The target is a thioesterase superfamily protein from Desulfatibacillum, and the sequence used here may be a single domain of it.

Target sequence: MTDWKRVLDSLLEDSPDEPLITSRAHDTLGLPKLKKWSEGMVYAEWTFDERMGNSRGEVYGGFYAALGDTLSALAAMTVLKPDEIVKTTDLRVSYFRPMKEGVVHATAVVINRSRTTVHVEVDFKNSAGKLLAKAYATHQAVKPVQV

The site lies mostly near the target's N-terminus, along a short helix and the long, acidic loop that follows. A 94-residue helical minibinder is set against it.

Starting binder: HLSPAEFYAGMTPEQKEAARLLRRILRRLNRILQDGPRPEQPPFFRRARRVAERIMARAEQGDPDDPANQRHVALIQRVLAAIDLAEINLRAQQ

Modelled complex:
Amino acid sequence: MTDWKRVLDSLLEDSPDEPLITSRAHDTLGLPKLKKWSEGMVYAEWTFDERMGNSRGEVYGGFYAALGDTLSALAAMTVLKPDEIVKTTDLRVSYFRPMKEGVVHATAVVINRSRTTVHVEVDFKNSAGKLLAKAYATHQAVKPVQV
Amino acid sequence: HLSPAEFYAGMTPEQKEAARLLRRILRRLNRILQDGPRPEQPPFFRRARRVAERIMARAEQGDPDDPANQRHVALIQRVLAAIDLAEINLRAQQ
């Protein structure tokens, strides 16, 4: 049984100092912590890091995929029952506008939850509110232990 | 983010001792989360949870408006969240 609210609160960027609860991949990619969350929504900000720039100095498209994968799973966690876990089954990213500097504002929203499936959209916007990219994710909510 | 001195400010000797134990547990849990959990670790997860829950029961008898008690409770919650994540990650490997 998982207390998903407690888990999500531990992932906020203004959680008390040490320790950091992250995977090796999250560390390697420099993925941000959450700024806030609520039922059906998580929000994070990512300041452009040249290590994630493509050959033109613009945000690497694969970075939006990595961030979208993480944020969509976290958004799905906001609507899980205590006896459920999530597994990502699909992720798609569309790219609309380049960015060379500044902050990516990422908002993941649960757009639908059926019995076993959670659908999430993730908007990536610049500080002027223009859409940079959009991710669409499907997650399965599974109960690993039968009751 | 708090320095160690700021974190422990206003805690009793008992709270400080419990907090030091919880921080040791949490450092190990963070390494597990970074490295990926292993099949032999569930006994540790169970022991760590029992410790954290016992300390929480004690903290719940304290003053909920005391900032030192609030920081103590937040540490306990972070340990419990880390255990939950480690167990989820282990099940996902199977």

All structures and binding effects described here come from computation, and none has been measured.

The starting binder's second helix follows the loop, with Leu33, Gln34 and Asp35 meeting the target from Ile21 to Arg24. Its fourth helix covers the target's Arg6 and Val7 and reaches toward Ile85 and Pro144. Each variant is compared with its parent, the best design up to that point.

The Leu2Phe/Ile88Leu variant loses predicted affinity. In the parent, Leu2 only grazes the target's Asp17, whereas Ile88 rests against Thr2, Trp4 and Ile85. Leucine branches farther from the backbone and may fit that patch poorly, but the variant has no reliable bound model, and either substitution could be responsible.

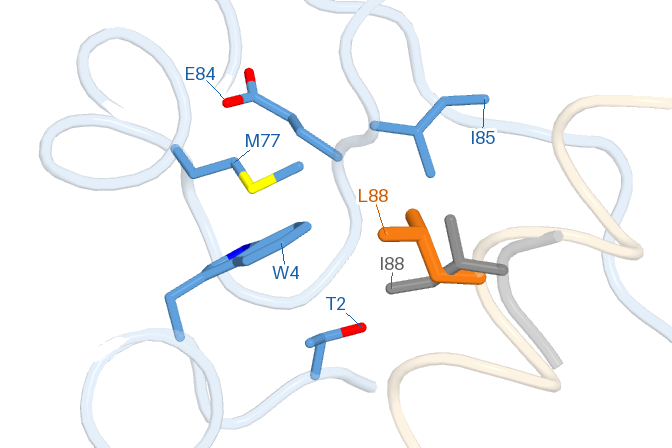
Ile88Leu near the target's Thr2, Trp4 and Ile85, with the old side chain gray, the new one orange and target residues blue. Throughout, dashed lines are the polar contacts of just the one model drawn; the text follows the consensus of the predictions, so the two can differ.

For Asp35Phe with Leu85Phe, the computed outcome against the parent is a loss. Asp35 forms a salt bridge with the target's Arg24, which phenylalanine cannot do, and Leu85 lies against Val7, where a ring may be too bulky. The complex becomes too uncertain to trace new contacts.

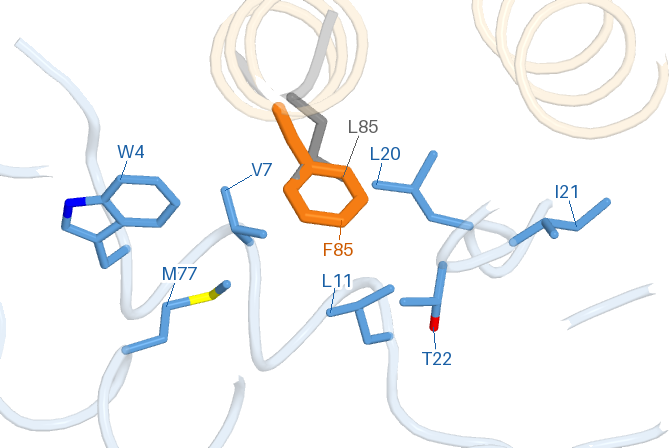
Leu85Phe among the target's Trp4, Val7, Leu11 and Leu20.

The Gln34Leu variant's modelled affinity seems about the same as the parent's. Glutamine hydrogen-bonds to the target's Thr22 and the backbone of Arg24. Leucine instead nestles against Ile21, Arg24 and Asp27, with a main-chain hydrogen bond to Arg24, so added packing plausibly offsets the lost polar contacts. The starting design remains the parent.

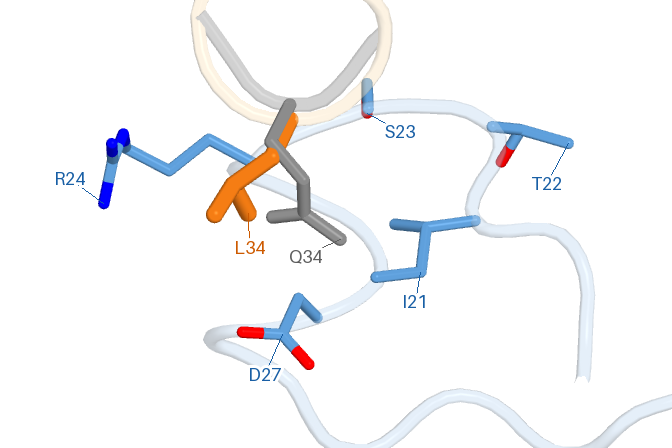
Gln34Leu beside the target's Ile21, Thr22, Arg24 and Asp27.

With Asp35Tyr and Ala81Ile, predicted affinity is compromised, and no dependable binding mode emerges. The charge facing the target's Arg24 is again removed, while a branched side chain replaces the methyl group tucked against Arg6 and Val7. Lost charge pairing, crowding or both could account for the result.

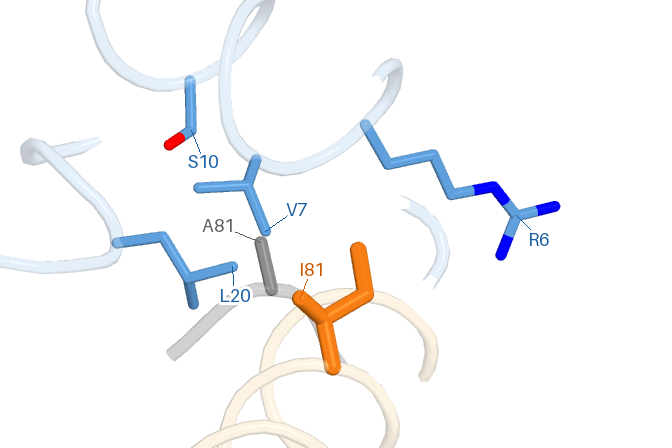
Ala81Ile near the target's Arg6, Val7, Ser10 and Leu20.

Carrying Gln77Asn, the binder is expected to bind more readily. The shorter amide gives up a hydrogen bond to the target's Arg6 but still lies against it. Elsewhere, the binder's Asp84 gains a hydrogen bond to the backbone of Asp3, Phe7 meets Pro16, and Ile88 takes over from Arg91 at Pro144. The benefit may therefore come from a resettling of the whole interface. This variant becomes the parent.

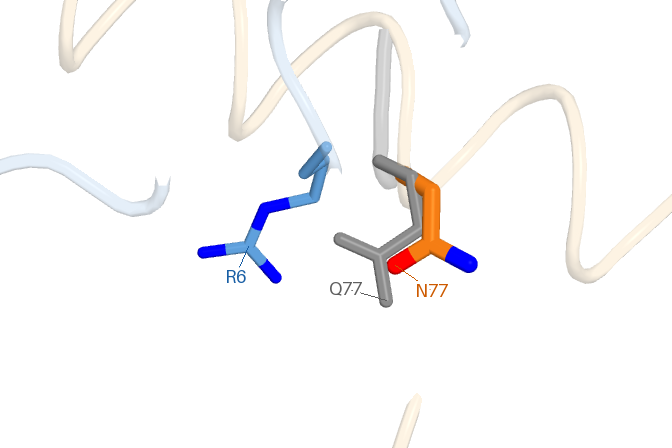
Gln77Asn next to the target's Arg6.

The Gln94Val variant gives up predicted affinity. The terminal glutamine only brushes the target's Val145, and valine makes no lasting contact. The more suggestive changes are distant: the binder's Asp84 and Asn30 lose hydrogen bonds to the backbone of Asp3 and Pro19, respectively, and Phe7 leaves Pro16.

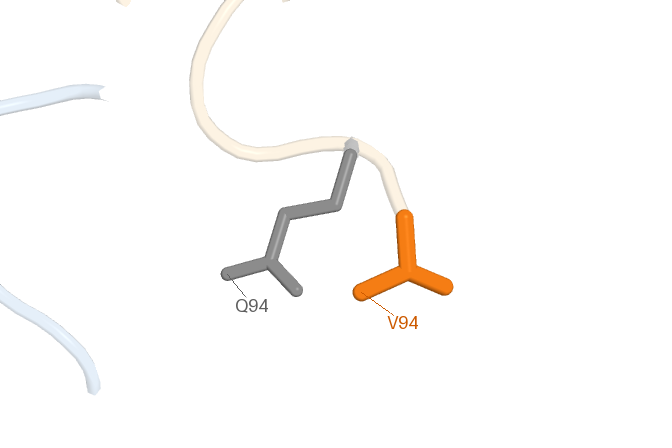
Gln94Val, with the old binder laid onto the new pose and no target residue close enough to draw.

For Leu33Ala with Leu80Asn, the modelled result is a large loss, leaving no credible arrangement of the complex. In this parent, Leu33 lightly touches the target's Leu20 and Ile21, and Leu80 leans on Arg6. Both substitutions strip away nonpolar surface, which could weaken the interface or the binder's own fold.

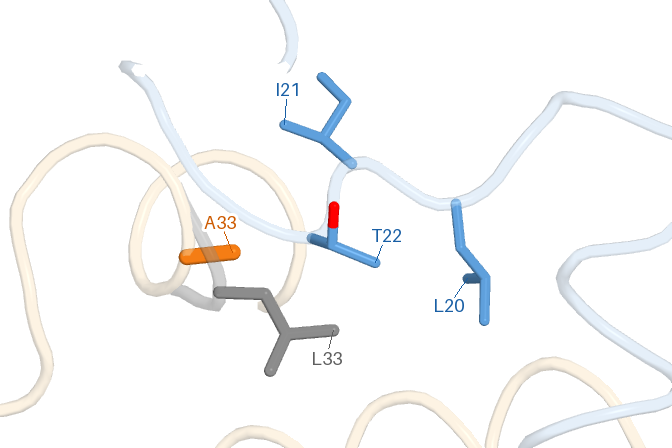
Leu33Ala near the target's Leu20, Ile21 and Thr22.

Predicted affinity for Asn30His/Ala74Val appears to match the parent's. Histidine only skims the loop where asparagine bonded to the backbone of the target's Pro19, and valine loses alanine's faint contact with Pro16. The binder's Arg78 replaces Arg23 in a salt bridge to Asp17, and Ala92 reaches Ile85, so gains and losses may cancel. Neither substitution is kept.

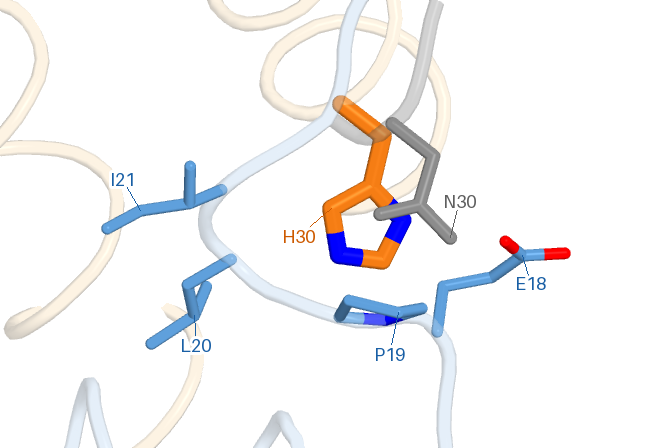
Asn30His beside the target's Glu18, Pro19, Leu20 and Ile21.

Glu53Asp with Asn77Glu leaves computed affinity diminished. Position 53 has no persistent target contact in either form. Glutamate at 77 might seem a natural partner for the target's Arg6, yet it merely rests there as asparagine did, forming no salt bridge. The contacts do not explain the loss.

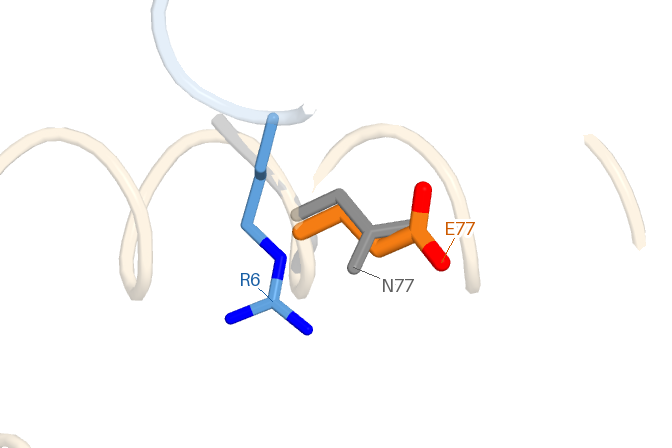
Asn77Glu next to the target's Arg6.

Given Gln34Leu and Pro42Val, the binder is predicted to bind less readily. Leucine adds the target's Ile21 to glutamine's contact with Arg24, and position 42 stays clear of the target. Across the interface, however, Asp84 lets go of Thr2 and Asp3, and Ile88 slips from the target's Ile85 to Thr2. Replacing a helical proline may shift the scaffold, though its effect is not isolated.

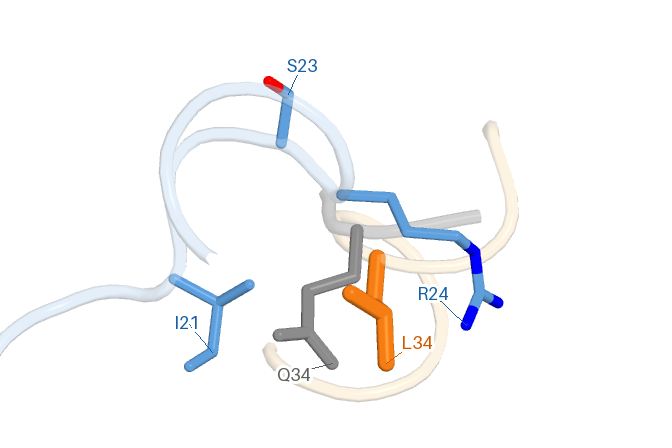
Gln34Leu with the target's Ile21, Ser23 and Arg24.

The Gln34Ser/Ala82Met variant loses a great deal of predicted affinity, and its placement on the target is unresolved. Serine may be too short to lie along the target's Arg24, while methionine may crowd a position where alanine just reaches Leu20.

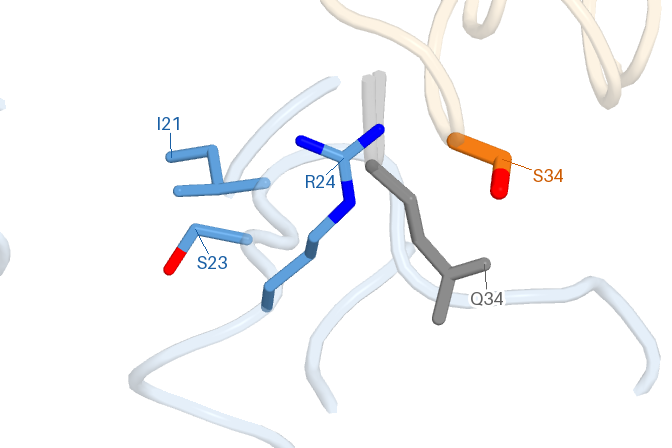
Gln34Ser near the target's Ile21, Ser23 and Arg24.

The computed outcome for Leu33Val, relative to the parent, is a loss. Valine settles against the target's Thr22, in place of leucine's light contact with Leu20 and Ile21. Meanwhile Asp84 parts from Thr2 and Asp3, and Phe7 from Pro16. A shorter, beta-branched residue, less suited to a helix, may change how the binder sits.

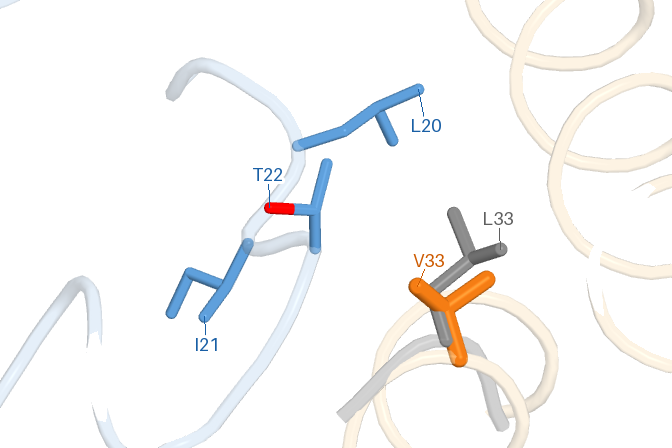
Leu33Val beside the target's Leu20, Ile21 and Thr22.

The Leu80Tyr variant's expected affinity is apparently level with the parent's. Both side chains lie against the target's Arg6, which suggests room for a ring but no added benefit from one. Leucine stays.

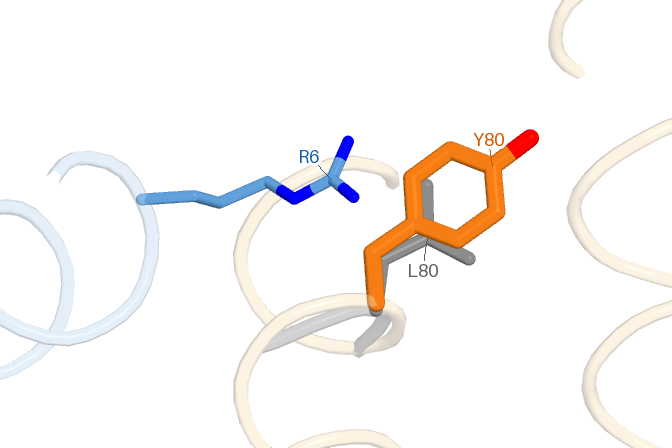
Leu80Tyr against the target's Arg6.

With Arg58Lys and Gly62Arg, predicted affinity is improved. Neither position holds a contact with the target before or after, but the binder's Asn30 gains a hydrogen bond to the backbone of Ile21. The effect is presumably indirect and cannot be assigned to one substitution. Both pass into the new parent.

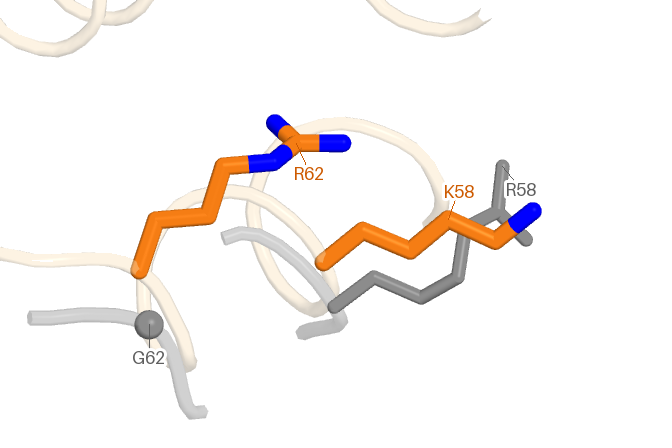
Arg58Lys and Gly62Arg, with no target residue near enough to draw.

Bearing His1Ser and Ile83Val, the binder is modelled to bind more readily. The first residue trades a glancing contact with the target's Ser15 for one with Pro16, and position 83 remains out of contact. The binder's Arg23 gains a salt bridge to Glu18, a possible source of the improvement on this acidic loop. The pair is carried forward.

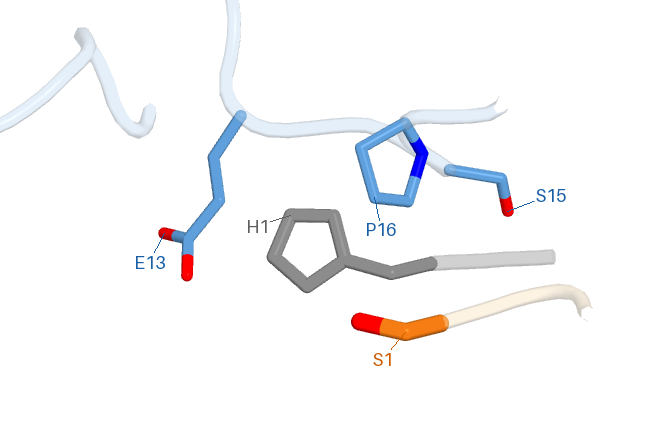
His1Ser near the target's Glu13, Ser15 and Pro16.

The Gln34Leu/Val51Ile variant drops in predicted affinity. In this parent, Gln34 lies along the target's Ile21, Ser23 and Arg24 and hydrogen-bonds to Arg24. Leucine preserves the packing without the bond, and position 51 stays off the interface. The salt bridge from Arg23 to Glu18 also disappears, as does Leu33's contact with Thr22.

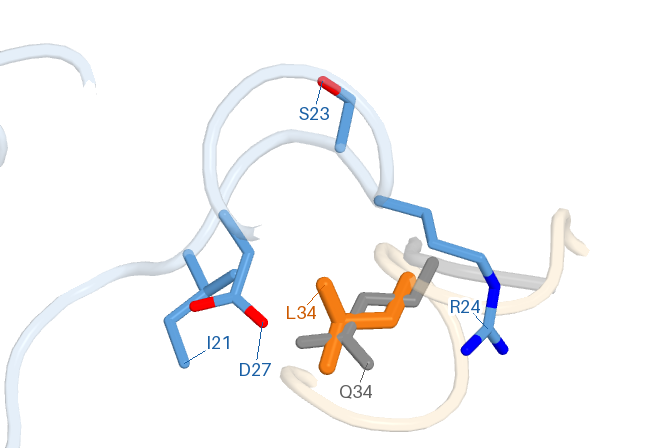
Gln34Leu among the target's Ile21, Ser23, Arg24 and Asp27.

For Ser3Pro with Gln34Leu, the computed outcome is a large loss. Position 3 makes no stable contact in either form, while leucine forfeits the hydrogen bond to the target's Arg24 and the contact with Ser23. Although Arg78 finds Ser15 and Leu20, the binder's Arg23, Leu26 and Arg27 all lose contacts with Glu18. Since Gln34Leu alone was neutral in the starting design, the later losses may reflect its companion substitutions or the changed parent.

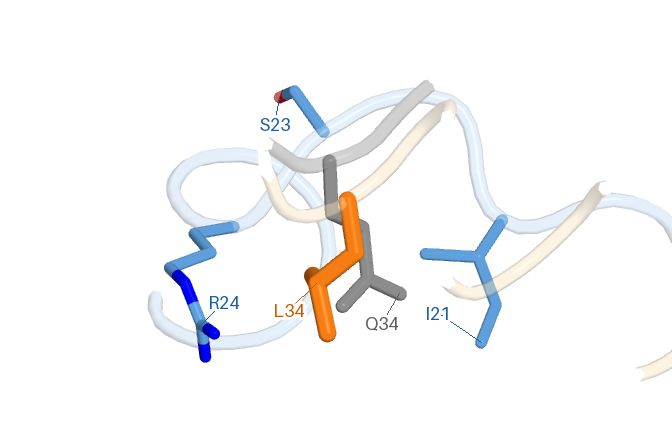
Gln34Leu alongside the target's Ile21, Ser23 and Arg24.

The best design overall combines His1Ser, Arg58Lys, Gly62Arg, Gln77Asn and Ile83Val. Its predicted binding is far better than that of the starting design, and its interface is modelled with confidence.

Final binder: SLSPAEFYAGMTPEQKEAARLLRRILRRLNRILQDGPRPEQPPFFRRARRVAERIMAKAEQRDPDDPANQRHVALINRVLAAVDLAEINLRAQQ

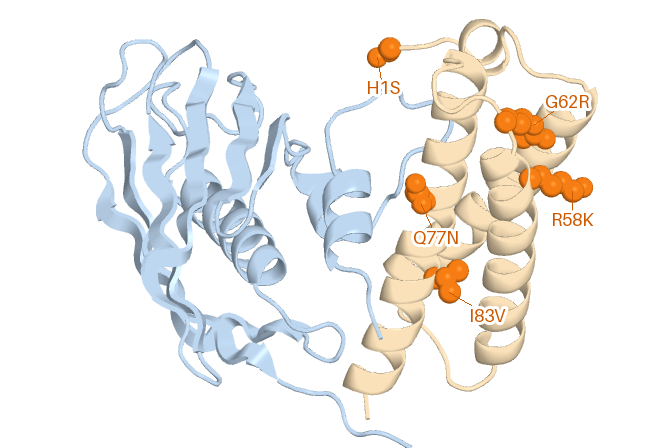
The final complex, with the target pale blue, the binder pale orange and side chains that differ from the start as orange spheres.

Along the target's loop, the predictions favor positive charge and hydrogen bonding. The binder's Arg23 and Arg27 pair with Glu18, Arg23 also with Asp17, and Asn30 and Arg78 bond to the loop's backbone. Leucine at 33 rests on Thr22, and glutamine at 34 and aspartate at 35 engage the target's Arg24.

Around the target's N-terminal helix, they favor a close, largely nonpolar fit: a short amide at binder position 77, leucine or tyrosine at 80, alanine at 81, leucine at 85 and isoleucine at 88, with Asp84 bonded to the backbone of Asp3. They argue against shortening Leu33 or replacing Gln94 with valine. On the weaker evidence of paired substitutions, they also disfavor removing the charge at 35, placing small polar residues at 34 or 80, and adding bulk at 81, 82 or 85.